# Substitutions in a minibinder against an HMA domain-containing protein

The target is an HMA domain-containing protein from Zooshikella ganghwensis.

Target sequence: MQCELSQHQLLIEGAGCASCVGKIENALKQVPGVQQATMNFAQRMVEVSGSVTDTQLINAVGCGSFLTTSNYPI

Starting minibinder sequence: SLPSIEDFKNPADIDIIANGVPNIRKNLKELSLDQLRELRDGVDNDIRIVDSLGKRVGAEKEAAATLKDLRDLRRDTEDLIAARAAS

Here is the predicted structure of the unmutated complex.
């Protein structure tokens, strides 16, 4: 039973590739206290469980870790 | 914009990219037509990155396995695009 773990949901912009997903999950898994980090690619959302804060997770993913993906119609 | 070749410099980056493939496959059938087209472009970019990186860091065998996974994903994505564009 995971009594001390918290659950977090992060919405991610611009993650439309396999390298993007891999970088996001790897960056989150490197945060001390993270037990699991799994992206739902269709929803552009990452579920994280662990003894961590939203601030730690947001910093790990960072605005600069995600390339601004131009929508292809541009 | 999509990640560039310069964003990936280490042999471990090949595995990081490869680990994104199973995640995408879990939701592949849930993607919209627009999302599938974006994914196709993203996977094409990933193929260029992995091919270059494998040669740059001397990890061609590891890159070949990842390239196969990416090309299979691209094919499956293209098939879904065709099916949904016809409906």
């Amino acid at each position: 039973m995971q009594c001390e773990l918290s659950q977090h949901q992060l919405l991610i912009e611009g993650a439309g590739c396999a390298s993007c997903v891999g970088k996001i999950e790897n960056a989150l898994k490197q945060v001390p206290g993270v037990q699991q980090a799994t992206m739902n690619f269709a929803q552009r959302m990452v579920e994280v469980s662990g003894s961590v804060t939203d601030t730690q997770l947001i910093n790990a993913v960072g605005c600069g870790s995600f390339l601004t993906t131009s929508n292809y119609p541009i | 914009s999509l990640p560039s070749i310069e964003d990936f410099k280490n042999p471990a980056d090949i595995d990081i990219i490869a680990n994104g493939v199973p995640n995408i496959r879990k939701n592949l059938k849930e993607l919209s037509l627009d999302q599938l087209r974006e994914l196709r472009d993203g996977v094409d970019n990933d193929i260029r990155i992995v091919d270059s990186l494998g040669k740059r860091v001397g990890a061609e065998k590891e890159a070949a396995a990842t390239l196969k996974d990416l090309r299979d994903l691209r094919r499956d994505t293209e098939d879904l695009i065709a099916a949904r564009a016809a409906s």

All structures and outcomes described here are predictions from a structural model and have not been verified by measurement.

## Round 1: E38D

With E38D, the binder is predicted to hold the target about as tightly as the starting design, which remains the incumbent. E38, in the binder's second helix, forms a salt bridge with target R44, whereas the shorter aspartate only grazes target G16. The bridge therefore appears to contribute little.

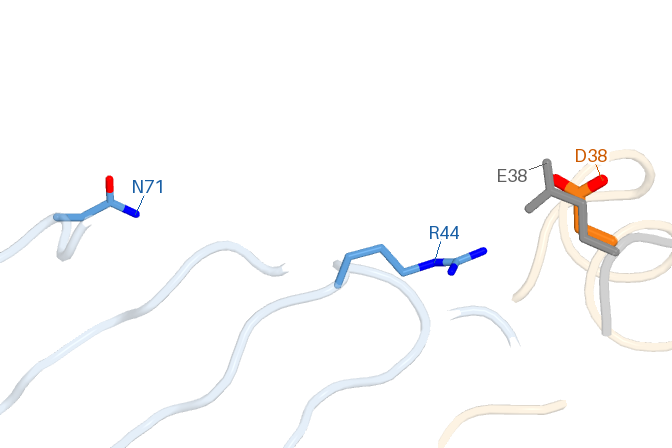
E38D near target R44 and N71, with the old side chain in gray, the new one in orange and target residues in blue. In every panel, a dashed line is a polar contact in that particular model; the discussion ignores those that don't recur across predictions.

## Round 2: N27T

The complex bearing N27T is likely tighter, and this variant becomes the incumbent. In the binder's first helix, N27 hydrogen-bonds to the backbone of target F41 and rests against target A42. Threonine keeps that packing and moves the hydrogen bond to the A42 backbone, which its compact side chain may reach more comfortably.

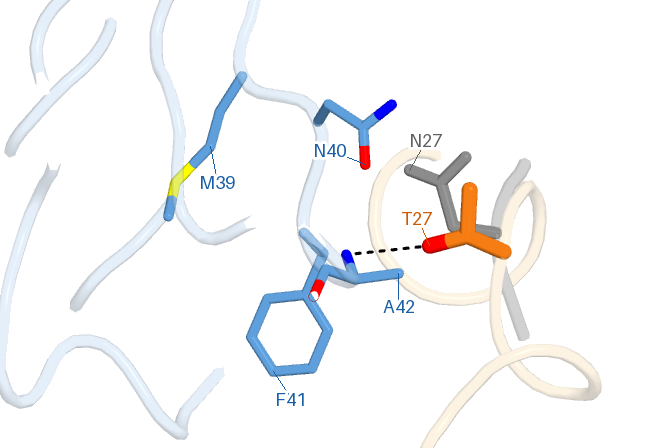
N27T beside target M39, N40, F41 and A42.

## Round 3: L2V

For the L2V variant, predicted binding strength falls, so leucine stays. L2, in the binder's N-terminal loop, lies against target C17. Valine makes no lasting contact, presumably because it is too short to reach the cysteine.

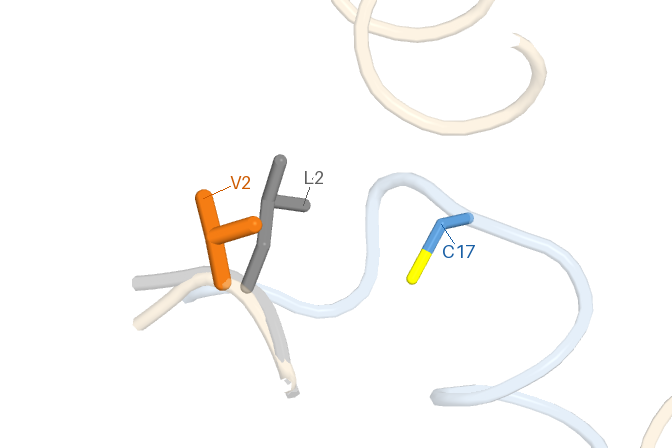
L2V beside target C17.

## Round 4: D7Y

D7Y is expected to bind more loosely than the incumbent and is discarded. The binder's loop residue D7 only brushes target K23, while tyrosine packs and hydrogen-bonds with target S65. Binder D13 also gains a salt bridge to K23, but binder L2 loses target C17. As in round 3, losing that nonpolar contact may be costly.

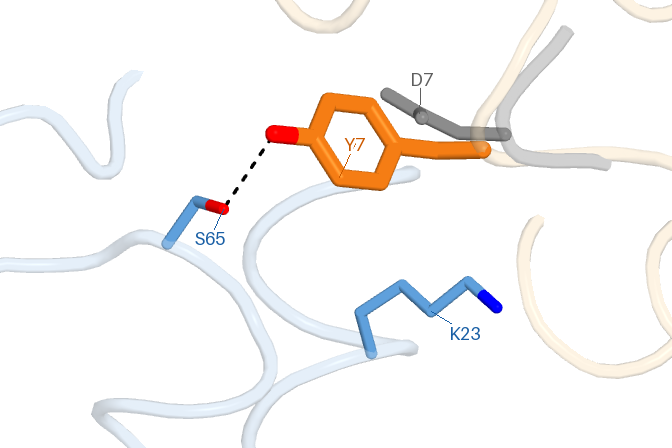
D7Y with target K23 and S65.

## Round 5: D46F

The complex bearing D46F is likely far looser, and the incumbent stands. D46, in the binder's second helix, sits against target A18 and S19, hydrogen-bonding to both backbones and to the serine side chain. A carboxylate suits the exposed backbone amides typical of a helix's start. Phenylalanine cannot replace these bonds, and the variant has no reliable binding pose.

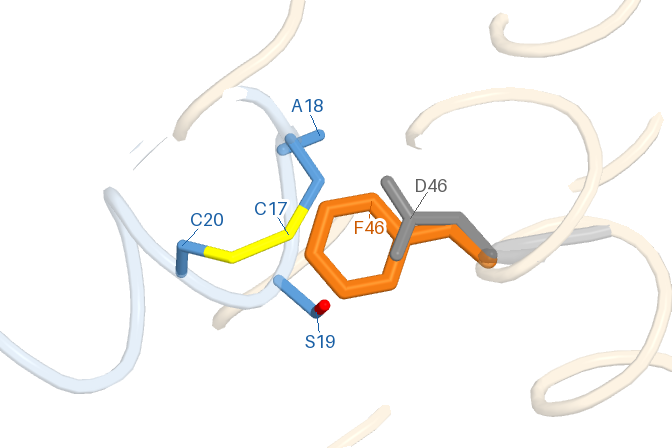
D46F, overlaid on the earlier design's pose, with target C17, A18, S19 and C20.

## Round 6: D46Q

For the D46Q variant, computed binding strength drops sharply, and aspartate is retained. Glutamine can hydrogen-bond, yet the model cannot place this binder with confidence. Polarity alone seems insufficient at target A18 and S19, where aspartate's charge, shorter reach or both may matter.

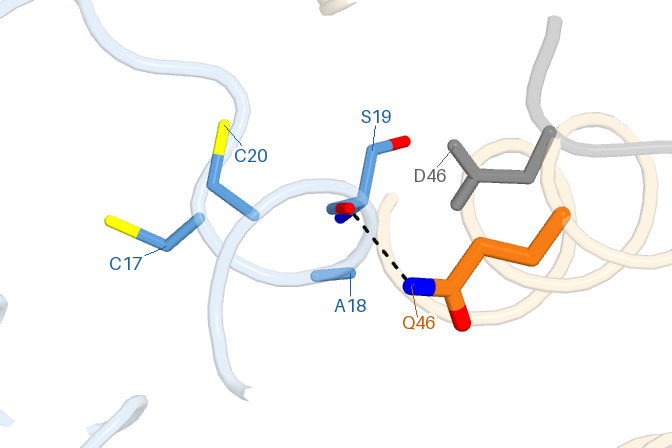
D46Q near target C17, A18, S19 and C20.

## Round 7: I24W

With I24W, the binder is predicted to attach far more loosely, and the substitution is dropped. I24, in the binder's first helix, fits against a nonpolar patch of target A18, V21 and F41. No dependable pose emerges with tryptophan, suggesting that the space cannot accommodate its rings.

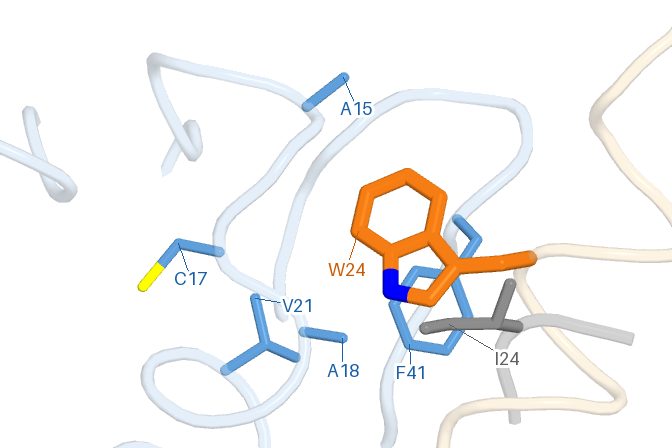
I24W among target A15, C17, A18, V21 and F41.

## Round 8: G42E/D46G

The complex bearing G42E/D46G is likely much looser, so neither substitution is kept. In the binder's second helix, G42 lightly touches target G16 and C17, while D46 bonds to target A18 and S19. The variant's pose is uncertain. Losing aspartate could suffice to explain the result, leaving glutamate's own effect unknown.

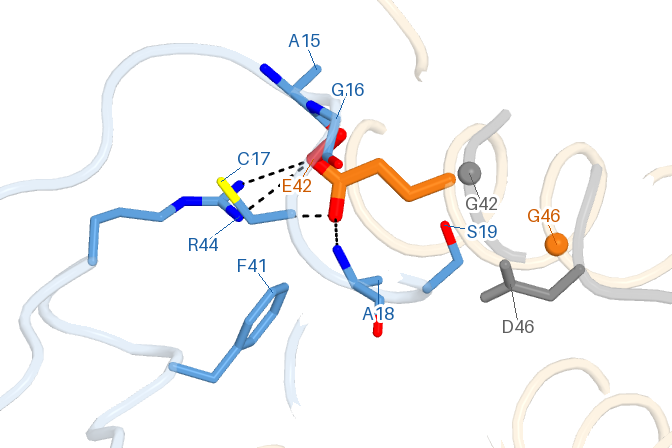
G42E/D46G facing target residues A15 to S19, F41 and R44.

## Round 9: I17L/L39K

For the I17L/L39K variant, predicted binding strength falls steeply, leaving the incumbent in place. I17, in the binder's first helix, contacts target S19, and L39, in its second, contacts target F41. The variant cannot be positioned reliably. Lysine may put charge in a nonpolar setting, or leucine's branching may fit poorly, but the effects cannot be separated.

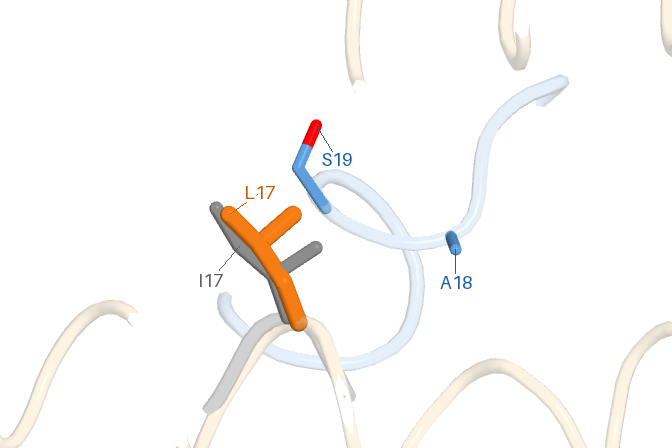
I17L, overlaid on the earlier design's pose, with target A18 and S19.

## Round 10: V43T

V43T is expected to bind much like the incumbent and is not adopted. Neither residue at this position in the binder's second helix consistently touches the target. Binder I24 and D46 gain contact with target C17, without evident benefit.

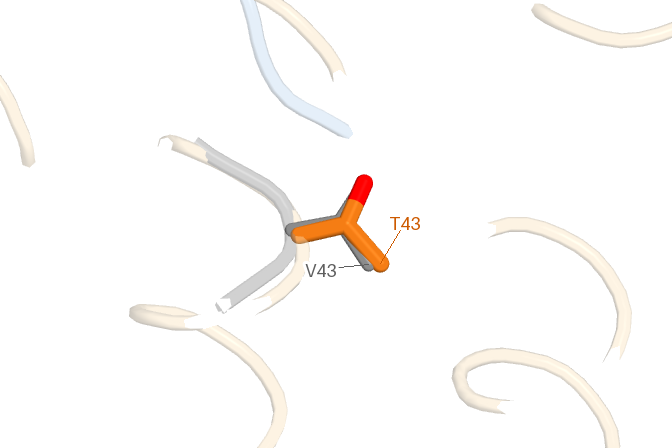
V43T, with no target residue close enough to be drawn.

## Round 11: L31M/E38A

The complex bearing L31M/E38A is likely far looser, and the pair is discarded. The binder's loop residue L31 covers target F41 and A42, whereas methionine meets only F41. Alanine gives up binder E38's salt bridge to target R44 and most of its contact with target G16. Since losing the bridge is tolerated in round 1, reduced packing is a plausible cause, though neither substitution is isolated.

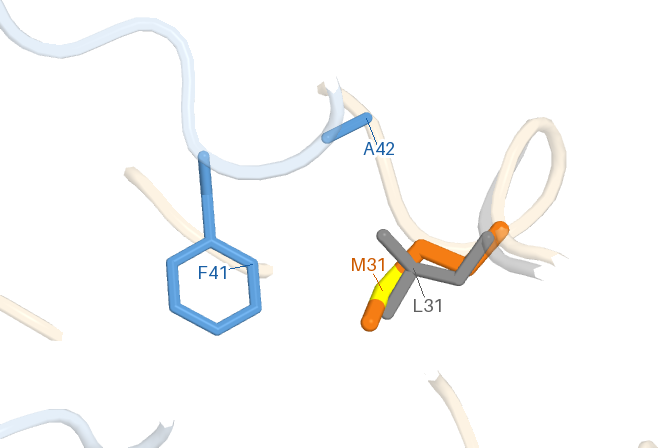
L31M beside target F41 and A42.

## Round 12: I17W

For the I17W variant, modelled binding strength declines sharply, so isoleucine stays. Tryptophan extends the position's contact from target S19 to target A18 as well. Binder I16 also gains contact with S19, while binder D46 stops packing against it. The larger ring may disturb the fit around the aspartate.

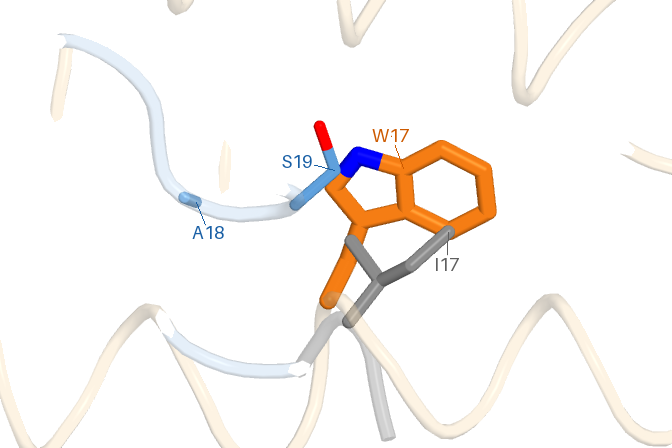
I17W against target A18 and S19.

## Round 13: I17H

With I17H, the binder is predicted to hold the target far more loosely, and the incumbent is unchanged. Histidine still touches target S19, but again binder I16 gains packing on that serine and binder D46 loses it. Both rings thus appear to fit worse than isoleucine.

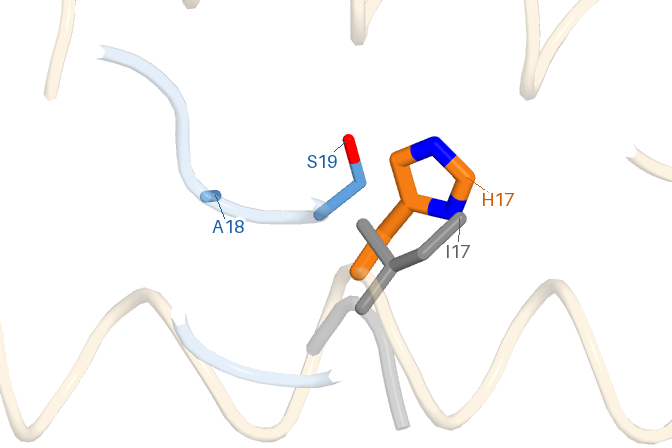
I17H against target A18 and S19.

## Round 14: K61E/A64E

The complex bearing K61E/A64E is likely about as tight as the incumbent's, and the pair is not carried forward. Both positions lie in the binder's third helix and lack persistent target contacts before or after, which probably explains why added negative charge matters little.

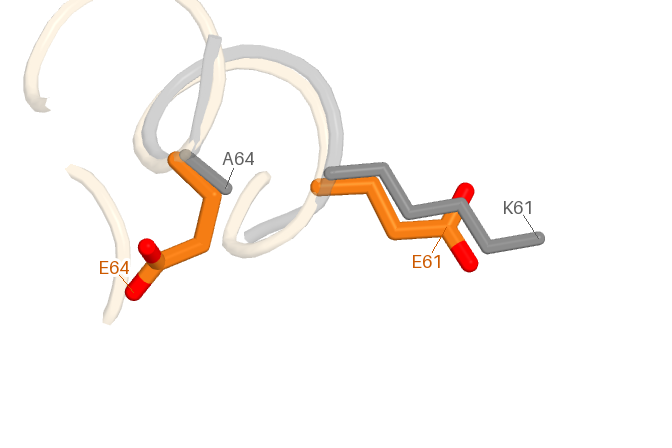
K61E/A64E, with no target residue near enough to be drawn.

## Round 15: D46S

For the D46S variant, predicted binding strength shrinks greatly, and aspartate is kept. Serine is small and polar but yields no trustworthy pose. Excess bulk therefore cannot explain every result here, and the common factor seems to be losing the carboxylate that bonds to target A18 and S19.

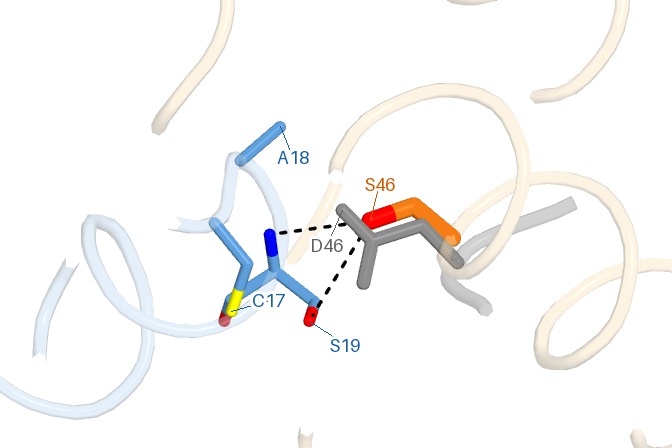
D46S near target C17, A18 and S19.

## Round 16: L31V/Q35Y

L31V/Q35Y is expected to bind more tightly, and the variant becomes the incumbent. Valine preserves the binder loop's packing on target F41 and A42. In the binder's second helix, Q35 hydrogen-bonds to the A42 backbone, whereas tyrosine bonds to the F41 backbone and lies against F41 and target R44. An aromatic ring suits such neighbours, but the gain cannot be assigned to either substitution alone.

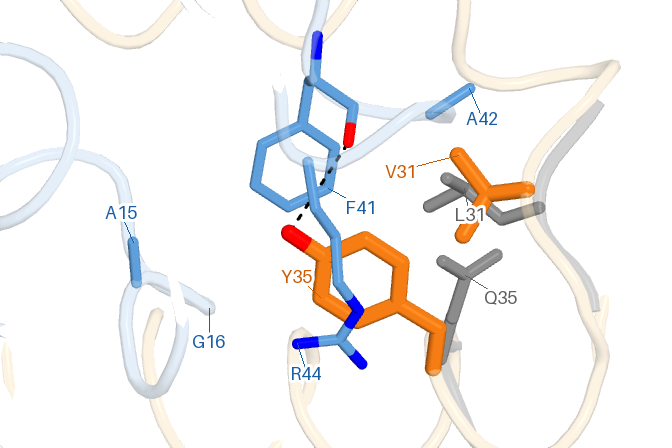
L31V/Q35Y with target A15, G16, F41, A42 and R44.

## Round 17: P22R

The complex bearing P22R is likely tighter still, making this variant the incumbent. Neither residue at this position in the binder's first helix keeps contact with the target, although binder Y35 gains a hydrogen bond to the backbone of target A15. The effect is presumably indirect, perhaps because removing proline relaxes the helix.

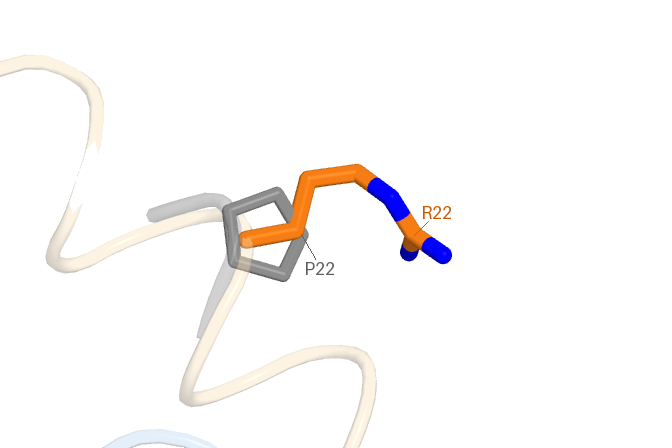
P22R, with no target residue close enough to be drawn.

## Round 18: R22S/Y35Q

For the R22S/Y35Q variant, predicted binding strength holds roughly steady, and the incumbent remains. Serine, like arginine, has no stable target contact. Glutamine retains packing on target R44 but loses tyrosine's bond to target A15 and its contacts with target G16 and F41. Neither binder R22 nor Y35 therefore seems essential, and the earlier gains may owe something to V31 and the removal of proline.

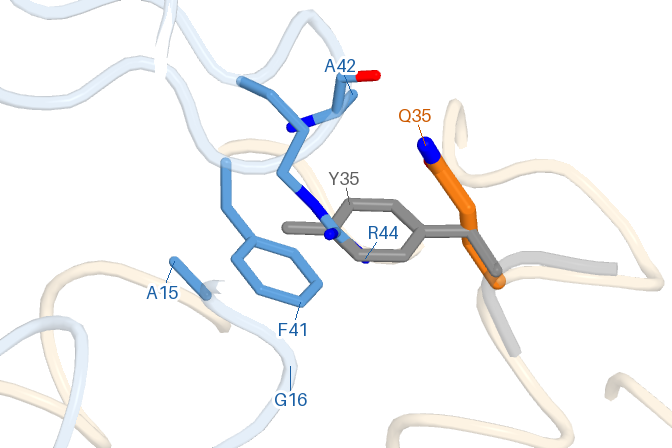
Y35Q with target A15, G16, F41, A42 and R44.

## The resulting design

The best design carries P22R/N27T/L31V/Q35Y. It has a confidently modelled interface and is predicted to bind far more tightly than the starting design.

Final sequence: SLPSIEDFKNPADIDIIANGVRNIRKTLKEVSLDYLRELRDGVDNDIRIVDSLGKRVGAEKEAAATLKDLRDLRRDTEDLIAARAAS

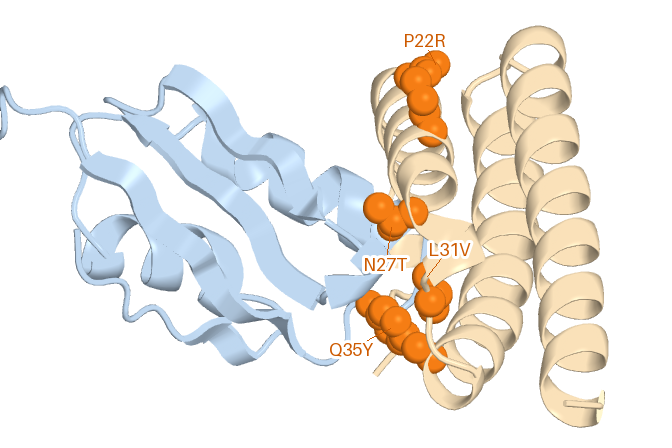
The whole final complex, with the target in pale blue, the binder in pale orange and side chains that differ from the start as orange spheres.

## What the target wants from a binder

The predictions most clearly favor aspartate at binder position 46, bonded to target A18 and S19. Around it they favor aliphatic side chains of the right size: binder I17 against target A18 and S19, binder I24 against target A18, V21 and F41, and binder L2 reaching target C17.

Near target F41 and A42, the models prefer threonine to asparagine at binder position 27. The best design also packs binder V31, Y35 and L39 on F41, although glutamine appears workable at position 35 and L39 is never varied alone. Binder P3, F8, D13, I16 and N23 contribute further contacts, but their preferences are untested.

The predictions argue against replacing binder D46, placing rings at binder positions 17 or 24, shortening L2, introducing tyrosine at position 7 or keeping proline at position 22. The salt bridge to target R44 appears dispensable, and additional contacts do not by themselves improve predicted binding.